Refining a minibinder against an RlpA family protein

The target is a septal ring lytic transglycosylase of the RlpA family, from Azospirillaceae: MRTILAVFAVLFATFQPSVAQESQSGTVQQQGEASYFRGGQDGNTKTATGEGVDPNGNTAASRDLPLGTEATVTNKETGQSTDVRINDRGPSRDDRVIDLSKKAAEDIGMEKTGTAPVTVEADPAKQKDPRTREALEQLGEKR

The starting design is a helical minibinder of 65 residues: MKEVIKEIKEKFKEKVKEAIKLSENNRYKTELLIFDEVVEYAKENGIEDTDEYFEVKNEMFSLYQ

Predicted complex (target, then binder):
Amino acid sequence: MRTILAVFAVLFATFQPSVAQESQSGTVQQQGEASYFRGGQDGNTKTATGEGVDPNGNTAASRDLPLGTEATVTNKETGQSTDVRINDRGPSRDDRVIDLSKKAAEDIGMEKTGTAPVTVEADPAKQKDPRTREALEQLGEKR
Amino acid sequence: MKEVIKEIKEKFKEKVKEAIKLSENNRYKTELLIFDEVVEYAKENGIEDTDEYFEVKNEMFSLYQ
């Protein structure tokens, strides 16, 4: 009972500080370190959405963006951007904000460095699924 | 590794049921609570950034249809 209520409160409070939240009307923005998944995996490895891991997909893992979110990731060192769909939870480390597919990392020029400082942007108005849009709006309103 | 996953599976079933109850079956909130349990397990067992973390995450989320 109390522990579960504290988990709710801690969840909202602890997930806020991964980046400085910039409150623009509706758009959720995160800044921080990105990594990418290097493991080639077979058909038994699944993401949090239940789909198979695809290193050639335009996908990423996020600690708090709703599953199904379409987001744009910009590598601040190269200036290159790519669009990803959030299909997994992670990374497990709280000092990283997003874990990209191999393809997405190549798209923004971080495959040799292994990590990069990025900006992640998710606009609720651009989401096709209204449940994703509502969750993004709630995330952008909560701190 | 797979034997460790089997041992934690029964424990995680109860945690998933609690997450669903607390979230009132809101999918986004349930997924965040499940992820919090996976992260806590990974920190306690020193498996962050490992293949074991991915296996635990996969199994934990598989319990939530």
């Amino acid at each position: 009972m109390r522990t579960i209520l504290a988990v709710f409160a801690v969840l909202f409070a602890t997930f806020q500080p991964s980046v400085a939240q910039e409150s623009q009307s509706g758009t959720v923005q995160q800044q921080g370190e990105a990594s990418y998944f290097r493991g080639g995996q077979d058909g038994n490895t699944k993401t949090a959405t239940g789909e198979g891991v695809d290193p050639n997909g335009n996908t990423a893992a996020s600690r708090d963006l709703p599953l199904g979110t379409e987001a744009t990731v910009t590598n601040k060192e190269t200036g290159q951007s790519t669009d990803v769909r959030i299909n997994d939870r992670g990374p497990s480390r709280d000092d990283r904000v997003i874990d990209l597919s191999k393809k997405a990392a190549e798209d923004i020029g971080m495959e040799k460095t292994g990590t990069a400082p990025v900006t992640v942007e998710a606009d609720p108005a651009k989401q096709k699924d209204p449940r994703t849009r509502e969750a993004l709006e709630q995330l952008g309103e909560k701190r | 590794m797979k034997e460790v996953i089997k041992e934690i599976k029964e424990k995680f079933k109860e945690k998933v049921k609690e997450a669903i109850k607390l979230s009132e079956n809101n999918r986004y909130k349930t997924e965040l609570l499940i992820f919090d349990e996976v992260v806590e397990y990974a920190k306690e067992n020193g498996i962050e950034d490992t293949d074991e973390y991915f296996e635990v995450k996969n199994e934990m989320f598989s319990l939530y249809q």

The site consists mostly of target loops, spanning T45 to G50, R63 to L67 and D88 to D94, with a helical edge at A135. On the binder's second helix, Y28 hydrogen bonds to the backbone of target D64 and rests against P66 and A135, while F35 lies against target R63, R89 and G90. On its third helix, K57 forms a salt bridge with target D88, and F61 meets target A48 and R89. The binder's connecting loop reaches target S92 and R93.

All structures and binding effects described here come from computation, not measurement. Each step makes replacements in the best design so far, called the template, and is judged against it.

We begin with Y28→F and F35→Y, under which the interface is predicted to become weaker. One replacement removes the hydroxyl that can bond to target D64, and the other adds a hydroxyl beside target R63, R89 and G90. The variant has no reliable modelled placement, so either could be responsible.

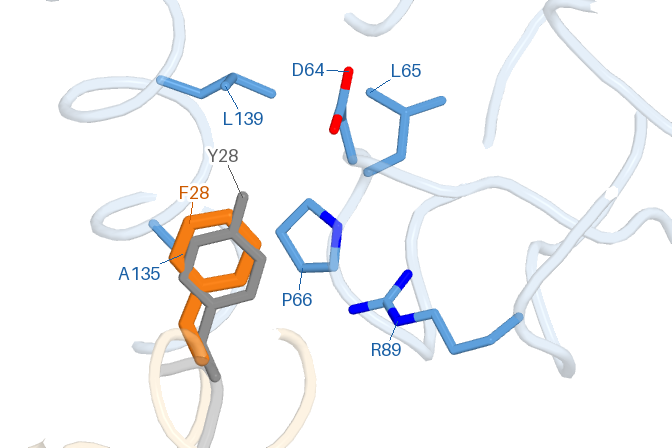
Y28→F near target D64, P66 and A135, with the old side chain in gray, the new one in orange and target residues in blue. In every panel, a dashed line is a polar contact in that particular model; a bond that most other predictions lack is treated as absent in the text.

The variant with Y28→G and K43→S is expected to lose affinity. Glycine gives up the entire side chain that met target D64, P66 and A135, and it also tends to destabilize helices. Binder K43 only grazes target D94, making position 28 the likelier cause, although no dependable complex emerges to show this.

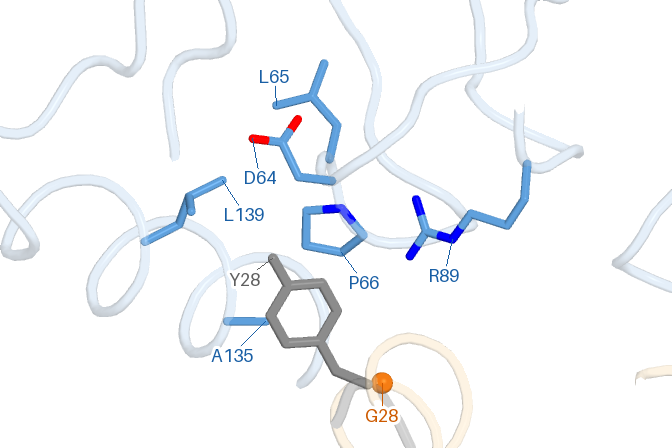
Y28→G beside target D64, P66 and A135.

Judged against the template, F35→H with F61→Y confers diminished predicted binding. Both original rings lie against target R89. Histidine is smaller and more polar than phenylalanine, while tyrosine keeps the ring and adds a hydroxyl. The binder's position becomes uncertain, and the two effects cannot be separated.

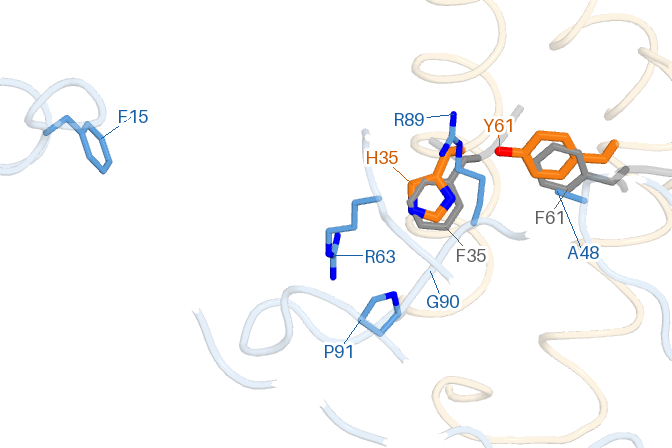
F35→H and F61→Y with target A48, R63, R89 and G90.

With L22→K and L32→F, computed binding goes down. Binder L22 has no lasting contact with the target, whereas L32 sits against target D64. A rigid, bulkier ring might crowd that loop, but there is no trustworthy model of the complex in which to check.

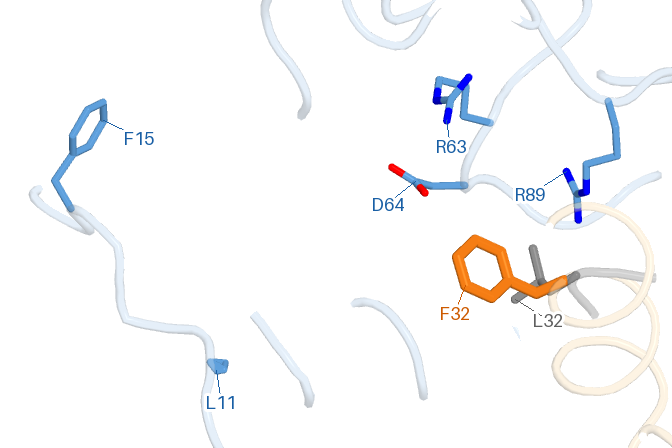
L32→F near target R63, D64 and R89.

The Y28→M and F35→Q mutant looks like a step backward in the prediction. Two aromatic rings give way to flexible chains, and the binder finds no well-defined position. Methionine cannot reproduce the tyrosine's bond to target D64, and glutamine offers less flat surface to target R89 and G90. Either loss may matter.

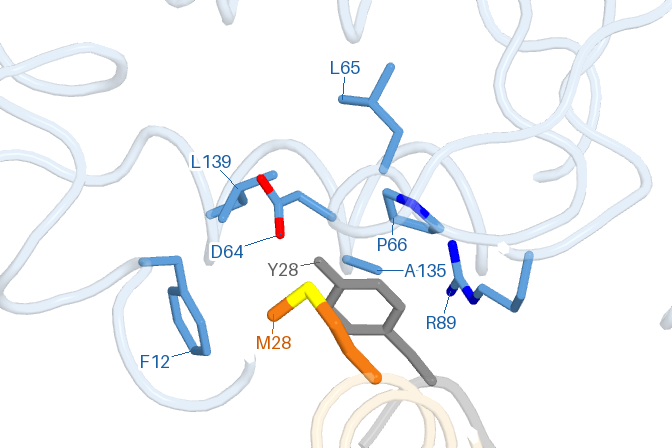
Y28→M beside target D64, P66 and A135.

Under L22→V and K43→Y, the modelled interface becomes neither stronger nor weaker. Position 22 makes no persistent contact as leucine or valine. Tyrosine at 43 gives up the lysine's faint touch on target D94 at no apparent cost, which suggests that both positions are peripheral. The template is retained.

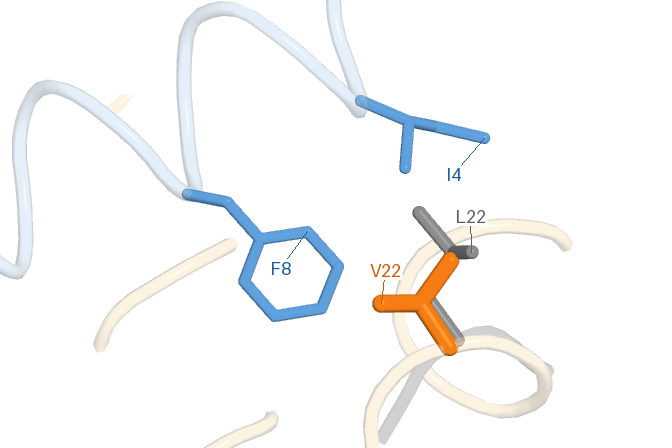
L22→V with target I4 and F8.

The K29→E variant is predicted to lose affinity. Binder K29 has no stable contact with the target, yet reversing its charge leaves the complex poorly defined. The contacts do not explain this result.

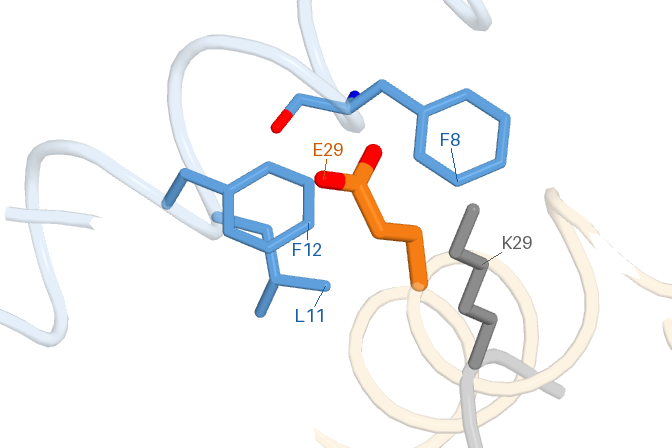
K29→E laid onto the earlier design's pose, with target F8, L11 and F12.

Compared with the template, L22→K alone confers no appreciable change in predicted binding, and it is not kept. Neither side chain engages the target consistently. This step also clarifies an earlier one: since K22 is tolerated, the loss seen with L22→K and L32→F probably comes from the phenylalanine at 32.

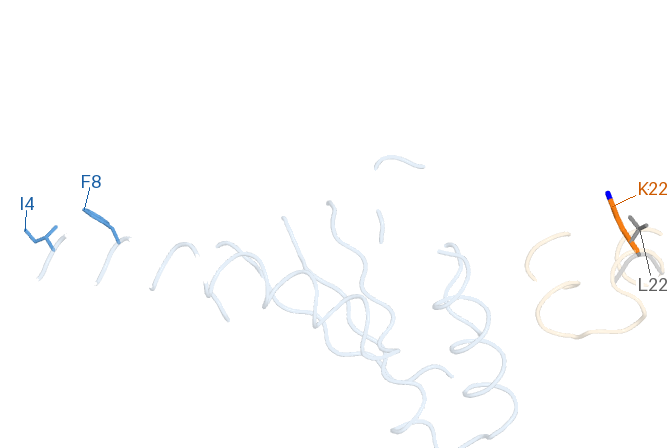
L22→K with target I4 and F8.

With N58→S and F61→Y, computed binding goes up. Binder N58 simply lay against target K46. The shorter serine keeps that contact, touches target T45 and hydrogen bonds to the K46 backbone, while Y61 preserves the ring contacts with target A48 and R89. Elsewhere, binder V39 meets target S92, binder F54 meets target G39, and binder D51 bonds to the backbone of target G40, although binder D49 loses packing against target R93.

A small polar side chain may let the helix settle closer to this loop, but the credit belongs to the pair. Both replacements enter the template. The tolerance of Y61 here also points to histidine at 35 as the likelier trouble in the earlier pairing.

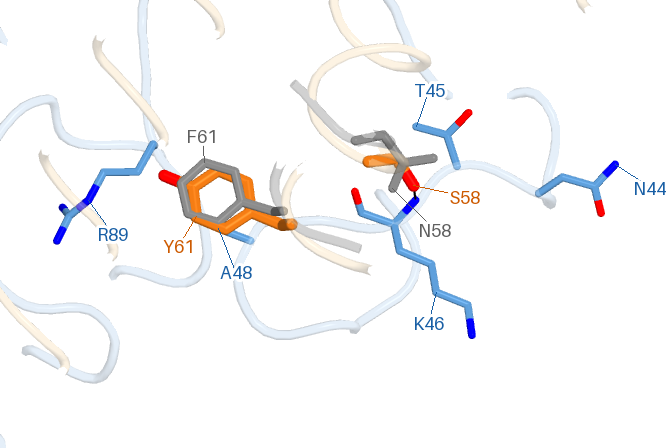
N58→S and F61→Y with target T45, K46, A48 and R89.

The Y28→L and E48→K mutant looks like a large step backward in the calculation. Leucine still reaches target P66 and A135 but loses both the hydrogen bond and the packing at D64. Lysine at 48 scarcely reaches target S92, and its positive charge may be unwelcome near target R93. Binder V39 and S58 also lose contact with target S92 and T45, respectively.

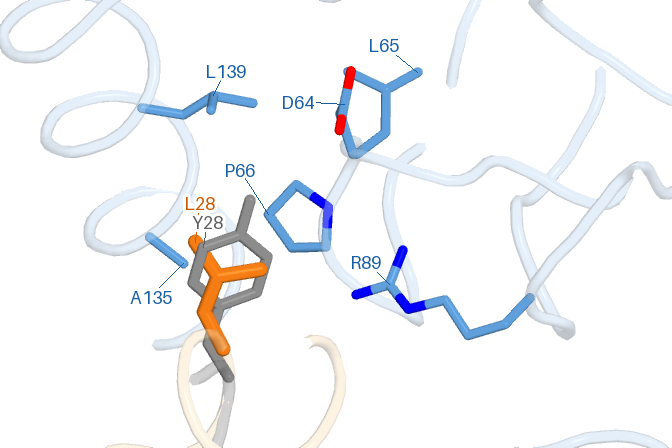
Y28→L beside target D64, P66 and A135.

Under F35→W, the interface is predicted to become much weaker. Tryptophan keeps the contacts with target R63, R89 and G90 and extends to S92. Binder D49 regains packing on target R93, and binder K57 bonds to the backbone of target R89. However, binder L32, V39 and D51 lose their respective contacts with target D64, S92 and G40. The larger ring seems to gain local contact by shifting the surrounding interface.

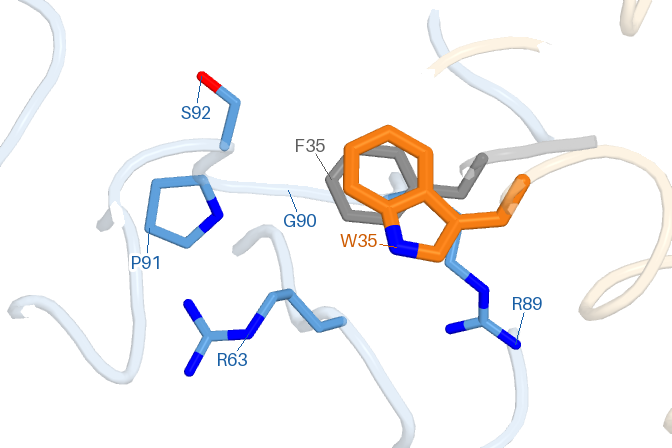
F35→W against target R63, R89, G90 and S92.

The variant with E31→Q and Q65→N is expected to gain affinity. Glutamine at 31 lies against target L67 as glutamate did, and a neutral amide may suit that hydrophobic neighbor better than a charge. At the binder's C-terminus, Q65 had no regular partner, but the shorter asparagine hydrogen bonds to the backbone of target A48. Binder Y28 loses some packing on target D64 while keeping its hydrogen bond. Both replacements are carried forward, with their separate contributions unknown.

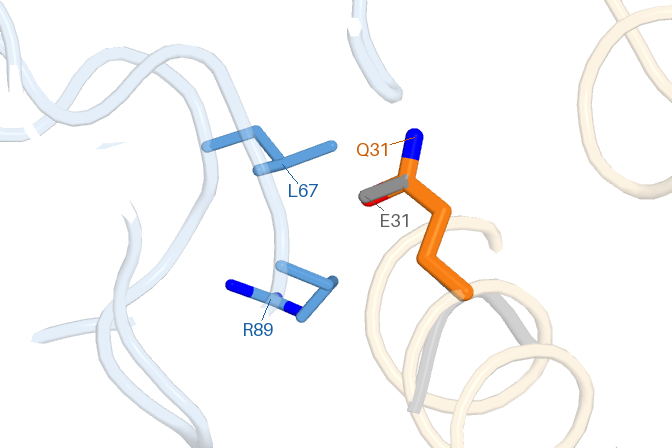
E31→Q near target L67 and R89.

Judged against this updated template, F35→W confers greatly diminished predicted binding. The ring again extends to target S92, and binder V39 and D51 again lose target S92 and G40. Binder F54 also leaves target F37, and binder R27 approaches the like charge of target R131. New hydrogen bonds from binder D49 and K57 do not compensate. The same outcome in two backgrounds supports the inference that tryptophan is too large here.

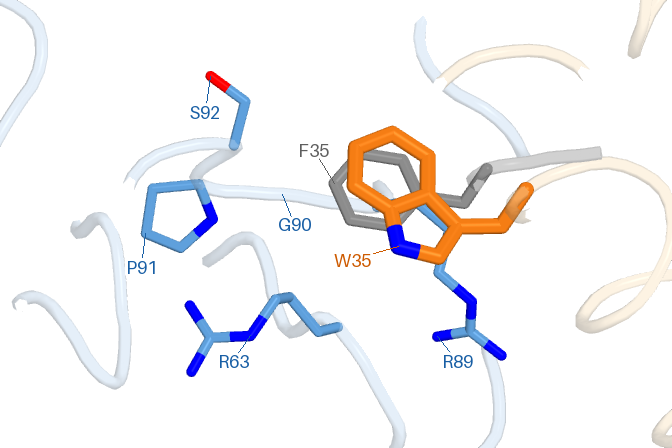
F35→W in the updated template, with target R63, R89, G90 and S92.

With F35→L, computed binding goes down. Leucine touches the same target residues, R63, R89 and G90, but binder Y28, L32 and K57 lose packing against target A135, D64 and R89, respectively. The binder's loop gains a hydrogen bond from E48 to target S92 and a salt bridge from D49 to target R96, without making up the difference. Hydrophobicity alone appears insufficient: a flat ring of phenylalanine's size probably fits best against these arginines and the glycine.

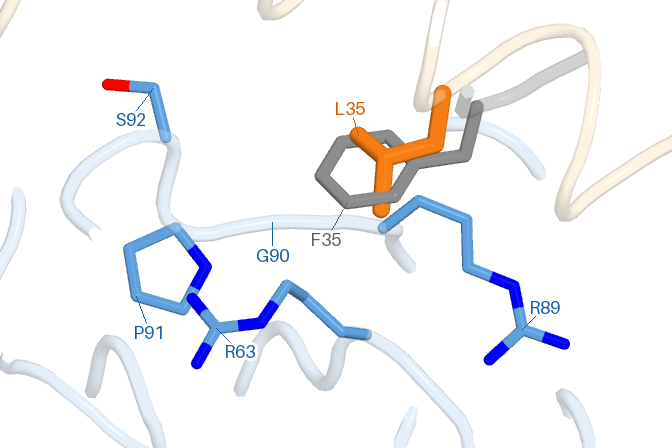
F35→L against target R63, R89 and G90.

The Y53→M and Y61→R mutant looks like a severe setback in the prediction. It removes the rings that meet target S92 on one side and A48 and R89 on the other. Arginine at 61 would also bring positive charge close to target R89. Repulsion is plausible, but the binder cannot be placed with confidence and neither replacement is tested alone.

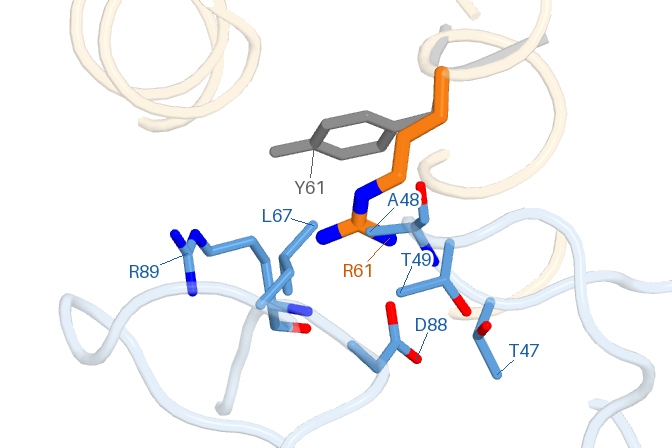
Y61→R laid onto the earlier design's pose, with target A48, D88 and R89.

Under Y28→L and F35→W, the interface is expected to become far weaker, and no convincing bound arrangement is found. Leucine cannot supply the hydrogen bond to target D64, and tryptophan is already unfavorable by itself. The smaller residue at 28 does not rescue the larger one at 35.

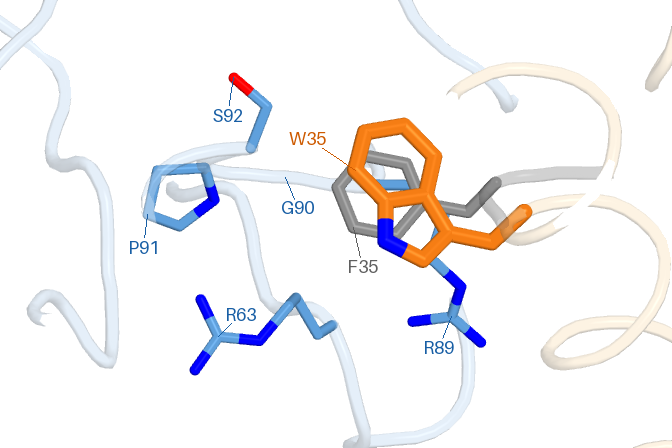
F35→W, from the variant also carrying Y28→L, with target R63, R89 and G90.

The variant with Y28→F and D51→M is predicted to lose affinity. Phenylalanine retains target P66 and A135 but lacks the bond to D64. Methionine at 51 trades a hydrogen bond to the backbone of target G40 for packing against target T45. Binder D49 gains a bond to target S92, while binder V39 and F54 lose target S92 and G39. Both replacements sacrifice a bond to the target's backbone, and either could account for the decline.

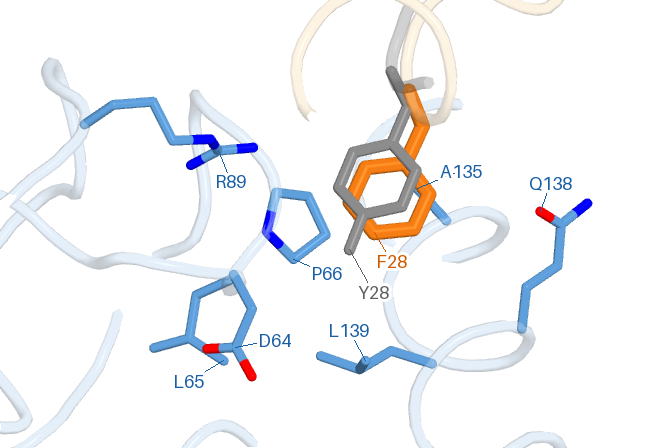
Y28→F beside target D64, P66 and A135.

Relative to the template, L63→F confers improved predicted binding and is kept. Neither leucine nor phenylalanine at this third-helix position makes sustained contact with the target. Binder D49 gains a hydrogen bond to target S92, and binder V39 loses its contact there, but that exchange also occurs in less favorable variants. The contacts therefore leave the gain unexplained, though an effect on the binder's own packing is possible.

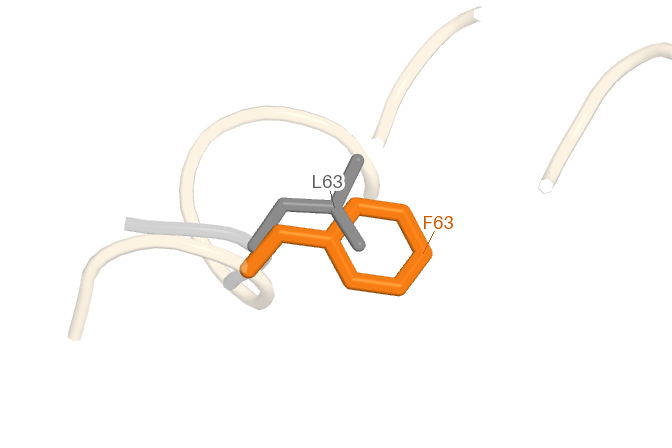
L63→F, with no target residue close enough to be drawn.

The best design overall carries E31→Q, N58→S, F61→Y, L63→F and Q65→N. It has a confidently modelled interface and is predicted to bind far better than the starting design.

Its sequence is: MKEVIKEIKEKFKEKVKEAIKLSENNRYKTQLLIFDEVVEYAKENGIEDTDEYFEVKSEMYSFYN

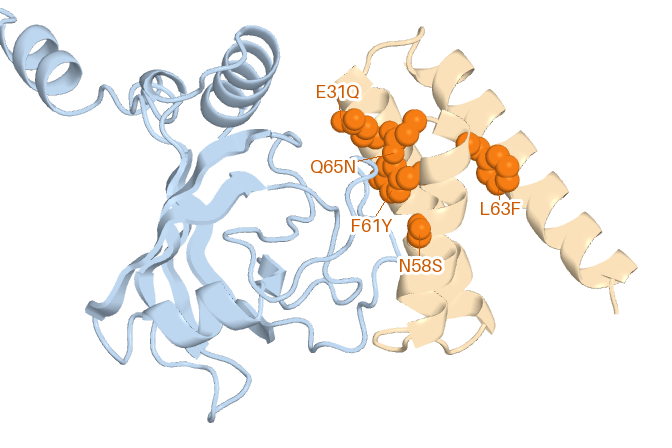
The final complex, with the target in pale blue, the binder in pale orange and the side chains that differ from the start as orange spheres.

For this target, the predictions favor aromatic rings of the proper size, supported by hydrogen bonds to exposed loop backbone. The clearest preference is phenylalanine at binder position 35, against target R63, R89 and G90, where both tryptophan and leucine fare worse. Tyrosine is favored at 28, where it can cover target P66 and bond to D64, although every alternative was tested alongside another replacement. The best model also has binder Y53 on target S92, F54 on target F37, and Y61 on target A48 and R89.

Around these rings, the predictions favor short polar residues at binder positions 58 and 65, bonding to the backbone of target K46 and A48, and neutral glutamine at 31 beside target L67, each adopted as part of a pair. Binder K57 supplies the salt bridge to target D88, and binder D49 engages target S92 and R93. Phenylalanine at 63 helps without touching the target, while positions 22 and 43 appear tolerant. The predictions argue against extra bulk at 32 or 35, glutamate at 29 and giving up backbone hydrogen bonds, and, more tentatively, against positive charge at 48 or 61, near the target's arginines.